# A helical minibinder against a Klebsiella diguanylate cyclase/cyclic diguanylate phosphodiesterase

The target was a diguanylate cyclase/cyclic diguanylate phosphodiesterase from Klebsiella.

Target sequence: MQALNKGEFRVYYQPIADTMNGEIYGYEALVRWFHPLRGSVPPTEFIPVAEKIGLINQLGEWVLRTACEAAASWSSPLKVSVNVSPVQLMNSSLTDTVVTILRTTGLDPYRLDLEITESDVFNENTRSLEILSQLRELGVQISIDDFGTGYSSLSRLSYFPFDKIKIDRSFVINIPDQKDDLDIVRLIISMGKSLHMRIVAEGVETEEQLESLRKFRL

Starting binder sequence: SRRRRRRRRLKIFIEIVKFFYFRAKRRLPKRAQREIYILLSELLQSFVSRNGADDDEEVKKVLLLLALSL

Predicted structure:
């Protein structure tokens, strides 16, 4: 709470581009903590702590509000993606929080995308899926992050109408050289197109990786 | 090891096939489901052929599931 009041947190925005034309269609909101003594504190370090001590709901609300305010101010109606922790997803107030933020910022719900990991949803009960359904009914987009990296039963997640799948970096980093990874990426992209889901690839670093993804019409 | 990595990728591929199978079954009319099942079968057979996994029991079960769903 004190770090939020002192402005030690910032939200940075990473562009999301259409691989075919290079045009930016949205940004992913990434929270950063700049501690006066410790310097930059990585999210992998402070997010688990915030979850354990019960502050993630407050931090997450601040991130959501900050991102929606920024997106509402943009001259183009680009999308904004915000990561949601499993602790936030268990919070029965999350839907009401999102409604209030969208109403007060004026952001079109279709411009807001909430990203969750497959592990987060798999480890949760049906309440999390109900909250996701409520959010999607508002017009908010729901994405699965880190797709394919979970421990088990992706088929359980097939019930929920996800709008976007993010192909994990671990499958992208070695294409086209690793044929197994290429086959996995091809499967995801082919099926996403057939089922009218948006597919985003994480960690594209080389032109060869990008060209491989373009062949699948990502 | 390479063998362990290949087994992990096969498992991941099968799980993704099952995810899309069930999503199509719940979301699409039966005519559109058929197109999905054909494509899933083709992609799975190609992957299995490349990796020499034709005899894997889970692969056999998923291929049978797809065939019966057509």
């Amino acid at each position: 709470m004190q770090a939020l009041n002192k402005g030690e947190f910032r939200v940075y925005y990473q562009p999301i581009a259409d691989t075919m034309n290079g045009e930016i269609y949205g940004y992913e909101a990434l929270v950063r903590w700049f501690h006066p003594l410790r310097g930059s504190v990585p999210p992998t370090e402070f997010i688990p702590v915030a979850e354990k001590i019960g502050l993630i709901n407050q931090l997450g609300e601040w991130v959501l509000r900050t991102a929606c305010e920024a997106a509402a101010s943009w001259s183009s109606p680009l999308k904004v993606s915000v990561n949601v922790s499993p602790v936030q997803l268990m919070n029965s107030s999350l839907t009401d929080t999102v409604v209030t933020i969208l109403r007060t910022t004026g952001l079109d719900p279709y411009r807001l995308d909430l990203e969750i990991t497959e592990s987060d949803v798999f480890n949760e009960n049906t309440r999390s899926l109900e909250i996701l359904s409520q959010l999607r009914e508002l017009g908010v987009q729901i994405s699965i992050d880190d797709f394919g990296t979970g421990y088990s039963s992706l088929s359980r997640l097939s019930y929920f109408p996800f709008d976007k799948i993010k192909i994990d970096r671990s499958f992208v980093i070695n294409i086209p050289d690793q044929k197994d990874d290429l086959d996995i990426v091809r499967l995801i992209i082919s099926m996403g197109k057939s089922l009218h889901m948006r597919i985003v690839a994480e960690g594209v670093e080389t032109e060869e990786q990008l060209e491989s993804l373009r062949k699948f019409r990502l | 090891s390479r063998r362990r990595r290949r087994r992990r990728r096969l498992k991941i591929f099968i799980e993704i096939v099952k995810f899309f199978y069930f999503r199509a079954k719940r979301r699409l009319p039966k005519r559109a489901q058929r197109e999905i099942y054909i494509l899933l079968s083709e992609l799975l057979q190609s992957f299995v052929s490349r990796n020499g996994a034709d005899d894997d029991e889970e692969v056999k079960k998923v291929l049978l599931l797809l065939a019966l769903s057509l």

All structures and binding outcomes described here came from computation, and none was measured in an experiment.

## Helix 2 and the middle of helix 1

Round 1 made L40->I + F47->Y in the binder's second helix, and the pair was predicted to weaken binding. I40 still lay against target M191, and Y47 against target D180 and D183. Nearby, binder I36 lost target L195 and binder N51 lost its hydrogen bond to D180, although new polar contacts formed on helix 1. Neither substitution could be singled out, and the starting design remained the template, the best design so far, on which the next round was built.

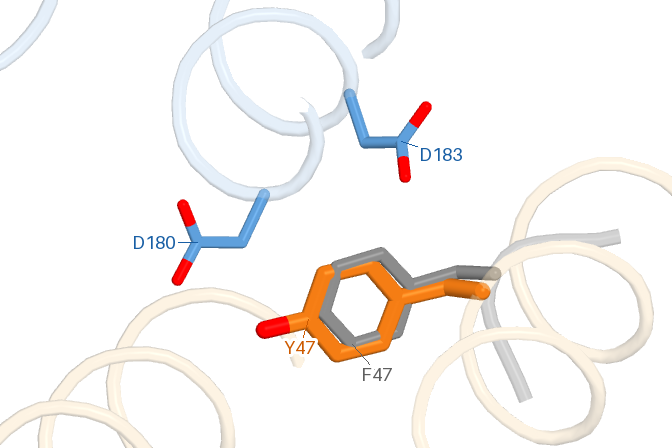
F47->Y beside target D180 and D183, with the old side chain in gray, the new one in orange and target residues in blue. In every panel, a dashed line is a polar contact in that particular model; a bond that most other predictions lack is treated as absent in the text.

In round 2, R26->H on helix 1 was predicted to improve binding. The arginine had hydrogen-bonded to target S158 and rested against target Y159, whereas histidine kept only the Y159 contact. The contacts did not explain the gain, though a compact ring may suit a tyrosine neighbor better than a long, flexible cation does. H26 entered the template.

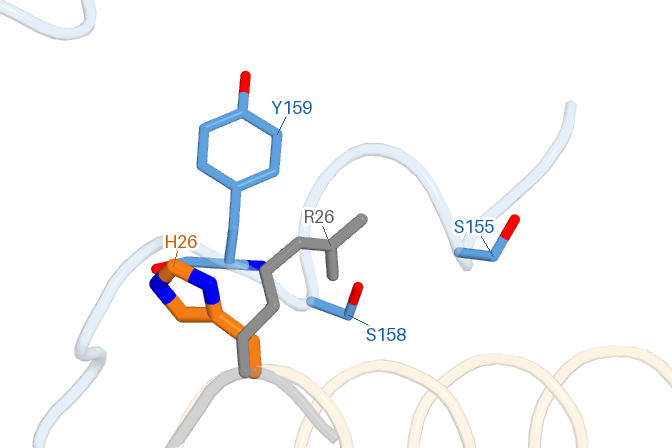
R26->H with target S155, S158 and Y159.

Round 3 tried F19->L + F20->I in the middle of helix 1, giving a design predicted to bind far worse. L19 lost target L154 while picking up M191. F20 had reached target I165, I188, M191 and L195, but I20 met only L187 and M191. Binder L39 and L40 also lost touch with M191. The smaller aliphatic side chains probably could not fill the hydrophobic space that the rings had occupied, and both phenylalanines stayed.

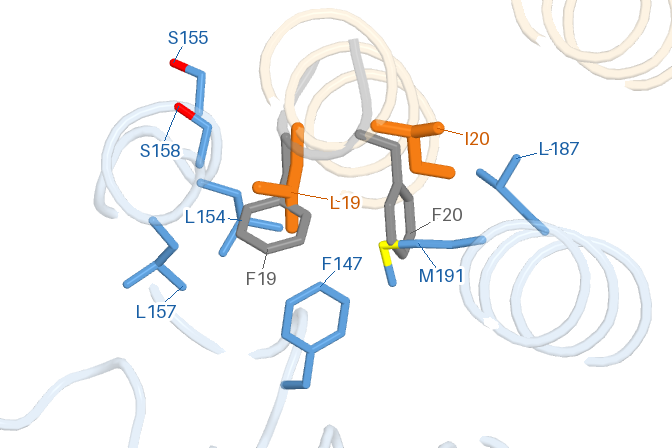
F19->L + F20->I among target F147, L154, L157, S158, L187 and M191.

## The acidic patch and the flanks of the site

Round 4 took F47->Y alone, which was predicted to be neutral. Either ring lay against target D180 and D183, and D180 exchanged its hydrogen bond with binder N51 for a salt bridge with binder R5. The template kept F47. By inference, the loss in round 1 came from L40->I, alone or in combination.

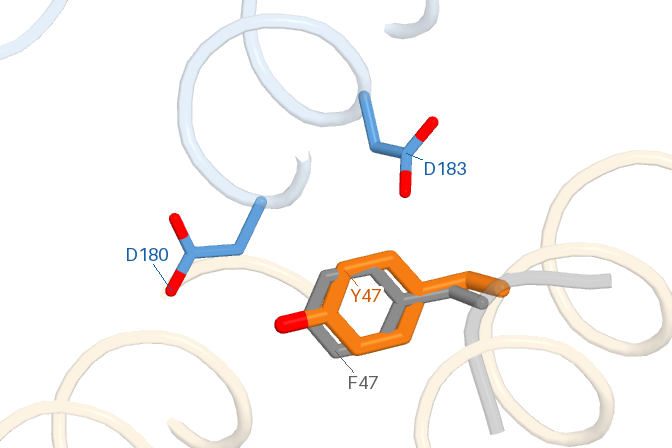
F47->Y next to target D180 and D183.

N51->L, in round 5, also left predicted binding about the same. Leucine could not make the asparagine's hydrogen bond to target D180 and only grazed that residue. The bond apparently contributed little, perhaps because water competes well at the edge of an interface. The substitution was not kept.

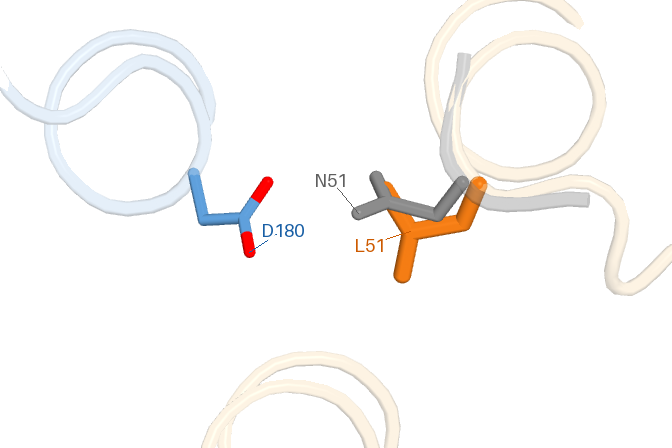
N51->L near target D180.

Round 6 combined F19->I + A24->R + N51->Q, and by the model this design was far less likely to bind. It could not be placed on the target with confidence, so its contacts could not be interpreted. Possible causes included removing the F19 ring and putting a large, charged residue in place of A24, which had been just within reach of the hydrophobic target L195. The template was unchanged.

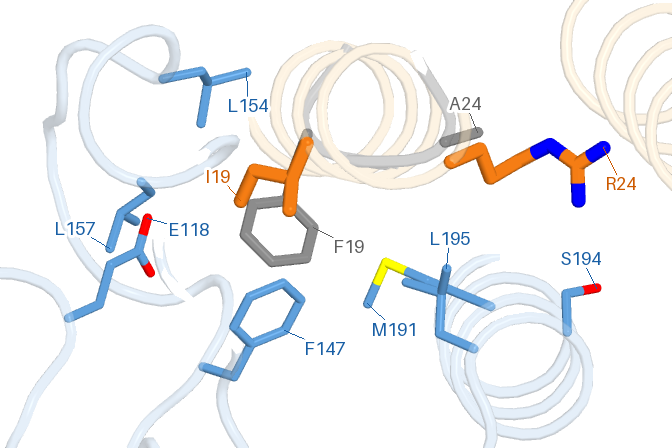
F19->I + A24->R, shown with target F147, L154, L157, M191, S194 and L195.

In round 7, R27->F + I36->V was predicted to strengthen binding. At the end of helix 1, R27 had only brushed target P161, while F27 settled against target Y159, F160 and P161. Binder R23 also gained a hydrogen bond to the backbone of target S158. On helix 2, the shorter V36 drew back from target S194 and L195. An aromatic ring suits a loop of aromatic residues and proline, making F27 the likelier contributor, though it was not tested alone. Both substitutions were carried forward.

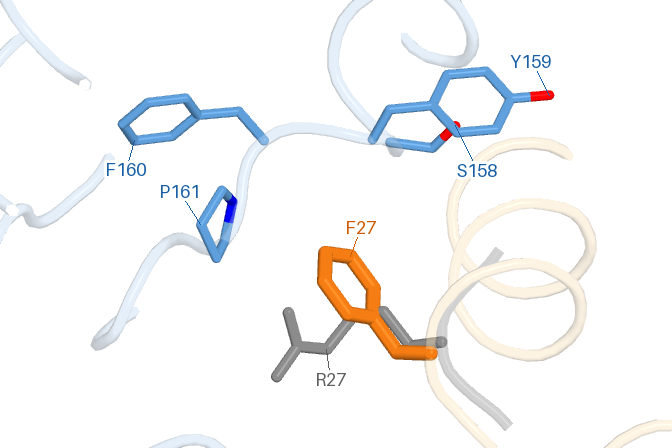
R27->F against target S158, Y159, F160 and P161.

Round 8 introduced L43->F on helix 2, with no appreciable change in predicted binding. The ring retained target R186 and L187 and added S190. Binder R50 gained a salt bridge to target D180, but binder R5 lost its bridge to target D181 and binder V17 lost L187. Gains and losses may have cancelled, and the template kept L43.

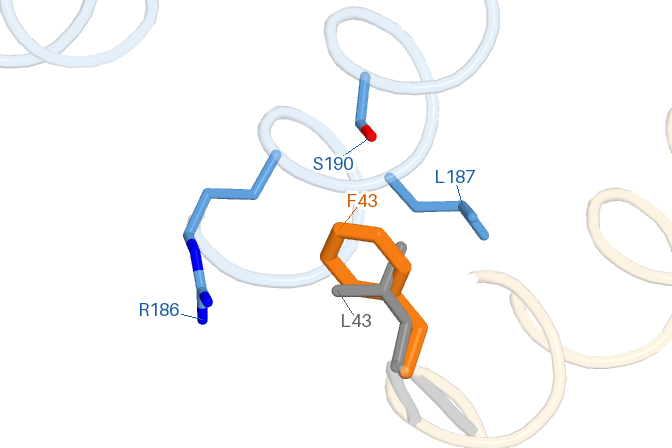
L43->F with target R186, L187 and S190.

## Along the binding face of helix 1

The substitutions of round 9, R9->W + E15->S + F47->Q, were predicted to be strongly deleterious. R9 had formed a salt bridge with target D181 while lying along target F171, D180 and I184. Tryptophan hydrogen-bonded to the D180 backbone but lost the bridge and F171, and binder R5 let go of target Q178 and D181. S15 lacked the glutamate's hydrogen bond to the backbone of target L154, and Q47 bonded to target D183 but left D180. Lost charge pairing was one plausible cause among several, and all three were discarded.

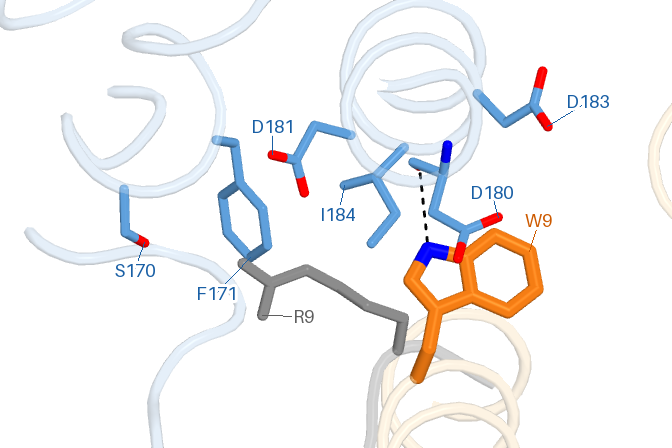
R9->W near target F171, D180, D181, D183 and I184.

Round 10, with R9->Y + F20->L + R23->Y, was predicted to impair binding severely. Y9 offered target D181 a hydrogen bond in place of a salt bridge and no longer touched target F171. L20 fell short of target F147, I165 and I188. R23 had hydrogen-bonded to the backbone of target S158, F160 and F162, and Y23 kept only the bond to F162. With charge pairing, hydrophobic filling and loop bonding all altered, the blame could not be divided. None was retained.

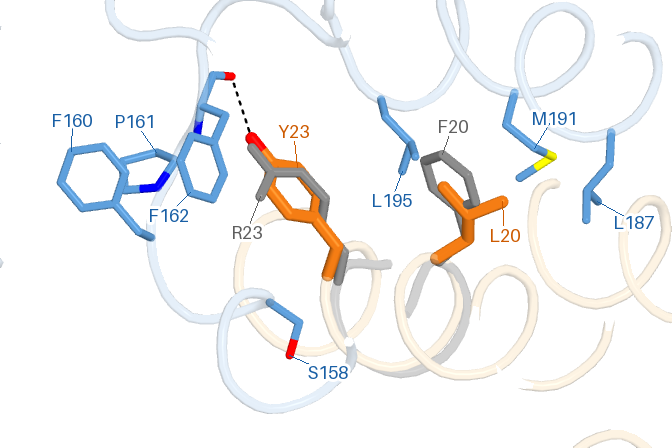
R23->Y + F20->L with target S158, F160, P161, F162, L187, M191 and L195.

Round 11 made E15->Y + V17->L, and the design was predicted to bind worse. Y15 reached target E118 and G148, hydrogen-bonding to E118, but gave up the bond to the backbone of target L154. L17, although larger than valine, had less contact with target L187. Further along, binder R23 lost target P161 and binder F27 lost target F160, suggesting that the extra bulk had shifted the helix. The template stood.

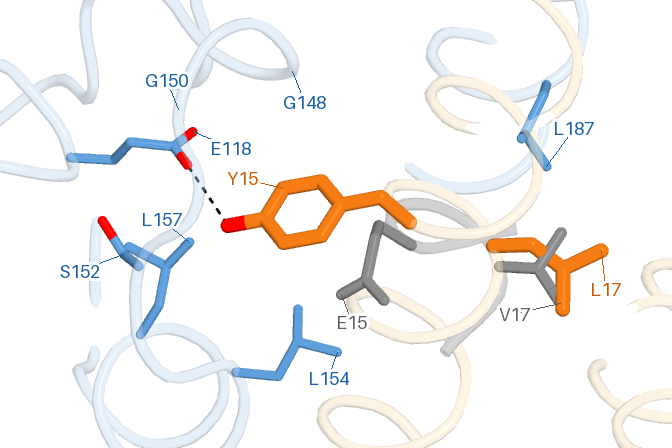
E15->Y + V17->L with target E118, G148, L154 and L187.

In round 12, E15->P + I16->M + F22->M was predicted to weaken binding. M16 kept the isoleucine's partners, target F147, L187 and I188, and spread to G148, F171 and I184. M22 touched target Y159 instead of S155. P15 lost the hydrogen bond to target L154, and a proline within a helix also disrupts the helix's own backbone bonding. Such costs may have masked any benefit from methionine, and the set was dropped.

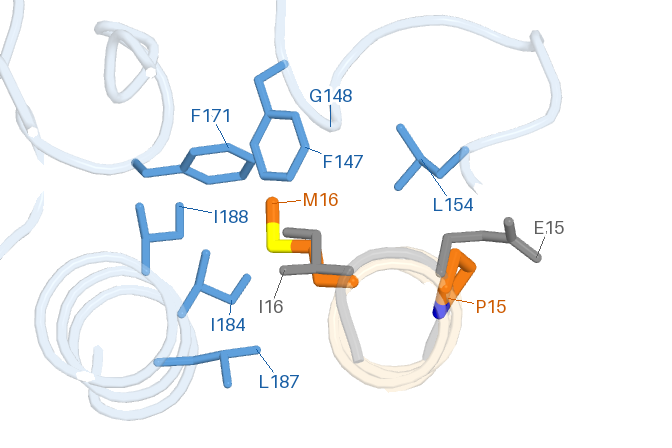
I16->M + E15->P among target F147, G148, L154, F171, I184, L187 and I188.

Round 13 tested F19->S by itself, which was predicted to be deleterious. Serine hydrogen-bonded to the backbone of target L154, while binder E15 lost its own bond there. The ring's contacts with target F147, L157 and S158 disappeared. This isolated substitution supported the inference that position 19 needs a large hydrophobic group, in keeping with rounds 3 and 6. F19 stayed.

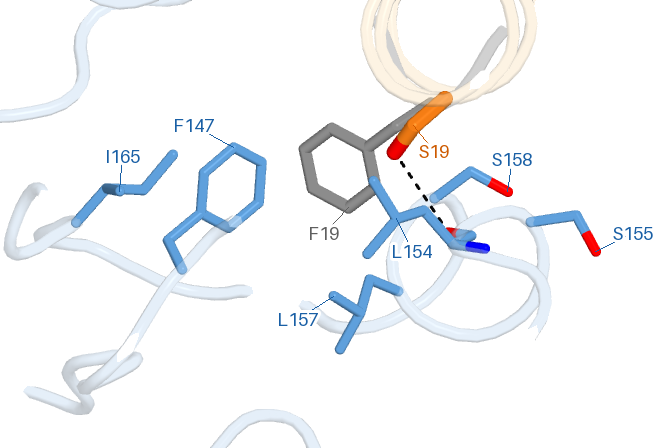
F19->S beside target F147, L154, S155, L157 and S158.

## The target's 158–162 loop and the helices around it

For round 14, R23->M + F27->I + L39->R, the predicted effect on binding was neutral. M23 made no hydrogen bonds to the loop backbone but lay against target S158, L195 and M197. I27 touched only target P161. On helix 2, R39 kept target M191 and added a hydrogen bond to target S190. Either the lost loop contacts were dispensable or the other changes compensated for them. The template was not replaced.

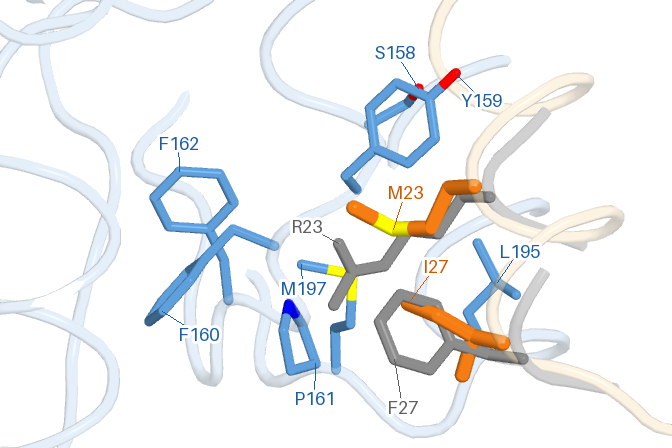
R23->M + F27->I with target S158, Y159, F160, P161, F162, L195 and M197.

Round 15 paired V17->I + L40->F, and binding was predicted to be much worse. I17 still met target L187 and F40 still met target M191, while binder F27 lost target F160. These small differences did not explain so large a drop. Both side chains had grown, so crowding between the binder's helices was a possibility. V17 and L40 remained.

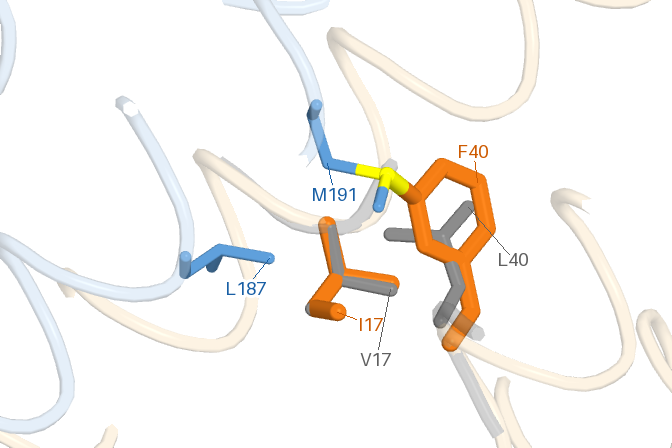
L40->F + V17->I with target L187 and M191.

With F22->P + L39->E in round 16, the design was about as likely to bind as the template, by the model. P22 touched target S158 and Y159 rather than S155, while binder R23 and F27 each lost some contact with the loop. E39 kept target M191 and hydrogen-bonded to target S190, just as R39 had. Position 39 therefore seemed to accept long side chains of either charge. Neither substitution was adopted.

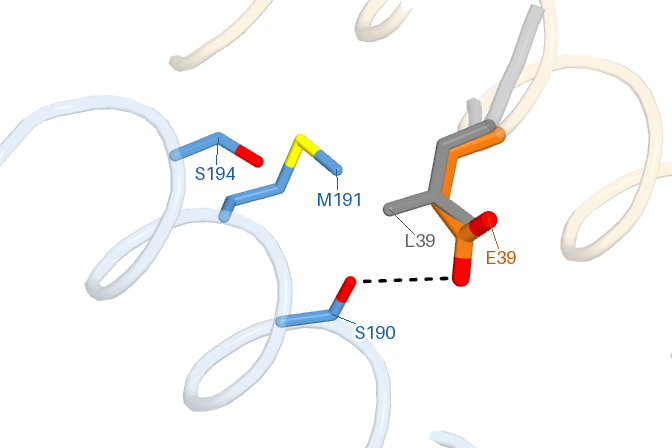
L39->E near target S190, M191 and S194.

Round 17 made R9->K + A24->S + L28->F, which was predicted to weaken binding greatly. K9 preserved the salt bridge to target D181 but lost target F171 and I184, and binder R5 lost both Q178 and D181. S24 and F28 met target L195 much as their predecessors had. Positive charge alone may be insufficient at position 9, where arginine's longer reach and flat end group can also cover nonpolar surface, though the lysine was not tested separately. The template was kept.

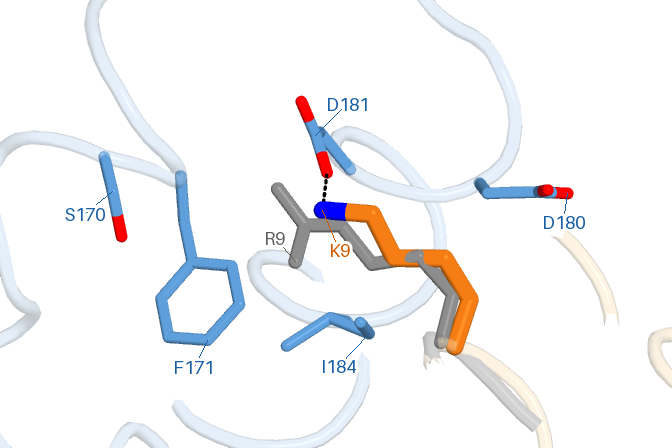
R9->K with target F171, D180, D181 and I184.

In round 18, R6->Q + R23->Q + L43->F was predicted to be beneficial. Q6, like R6, scarcely reached target D180. Q23 held the hydrogen bonds to the backbone of target S158 and F160 and stayed against L195, while giving up P161, F162 and M197. F43 again added target S190. Binder F19 now reached target F162, and binder E15 gained a hydrogen bond to target S153. Since L43->F alone had been neutral, the gain probably involved one or both glutamines, perhaps through closer seating of helix 1 or less repulsion within an arginine-rich binder. All three were kept.

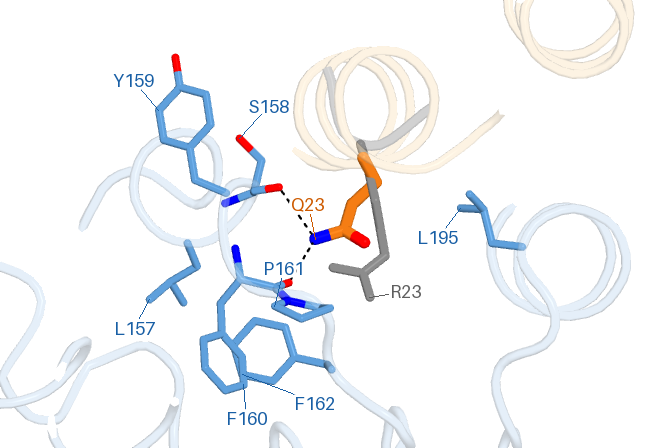
R23->Q beside target S158, Y159, F160, P161, F162 and L195.

## The whole interface

The round 18 design was the best overall. It carried R6->Q + R23->Q + R26->H + R27->F + I36->V + L43->F, had a confidently modelled interface and was predicted to bind far better than the start.

Final binder sequence: SRRRRQRRRLKIFIEIVKFFYFQAKHFLPKRAQREVYILLSEFLQSFVSRNGADDDEEVKKVLLLLALSL

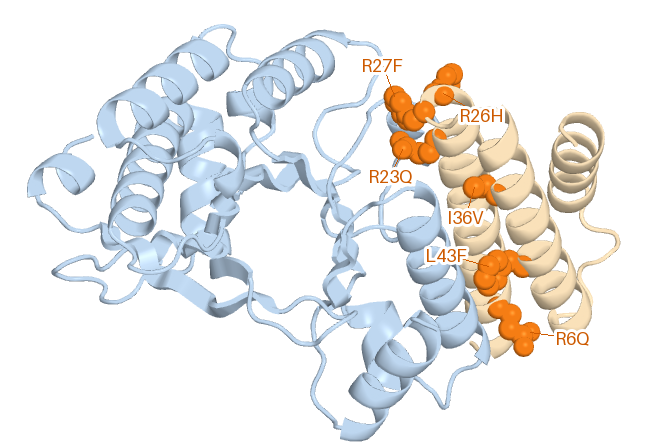
The final complex, with the target in pale blue, the binder in pale orange and side chains that differ from the start as orange spheres.

The predictions favored a hydrophobic center on helix 1, with phenylalanines at binder positions 19 and 20 against target F147, L157, I165, I188, M191 and L195, flanked by I12, F13 and I16. At the acidic patch they favored arginine at position 9, pairing with target D181 and covering F171, with binder R5 alongside. At the target's 158–162 loop they favored histidine at 26 and, as parts of combined changes, glutamine at 23 to bond with the backbone and an aromatic ring at 27. Helix 2 seemed more permissive at positions 39, 43, 47 and 51.

The predictions argued against smaller side chains at 19 and 20, and against replacing R9, E15, V17 or L40, although only F19 among these was changed in isolation. They also gave no reason to trade hydrophobic fit for an extra hydrogen bond.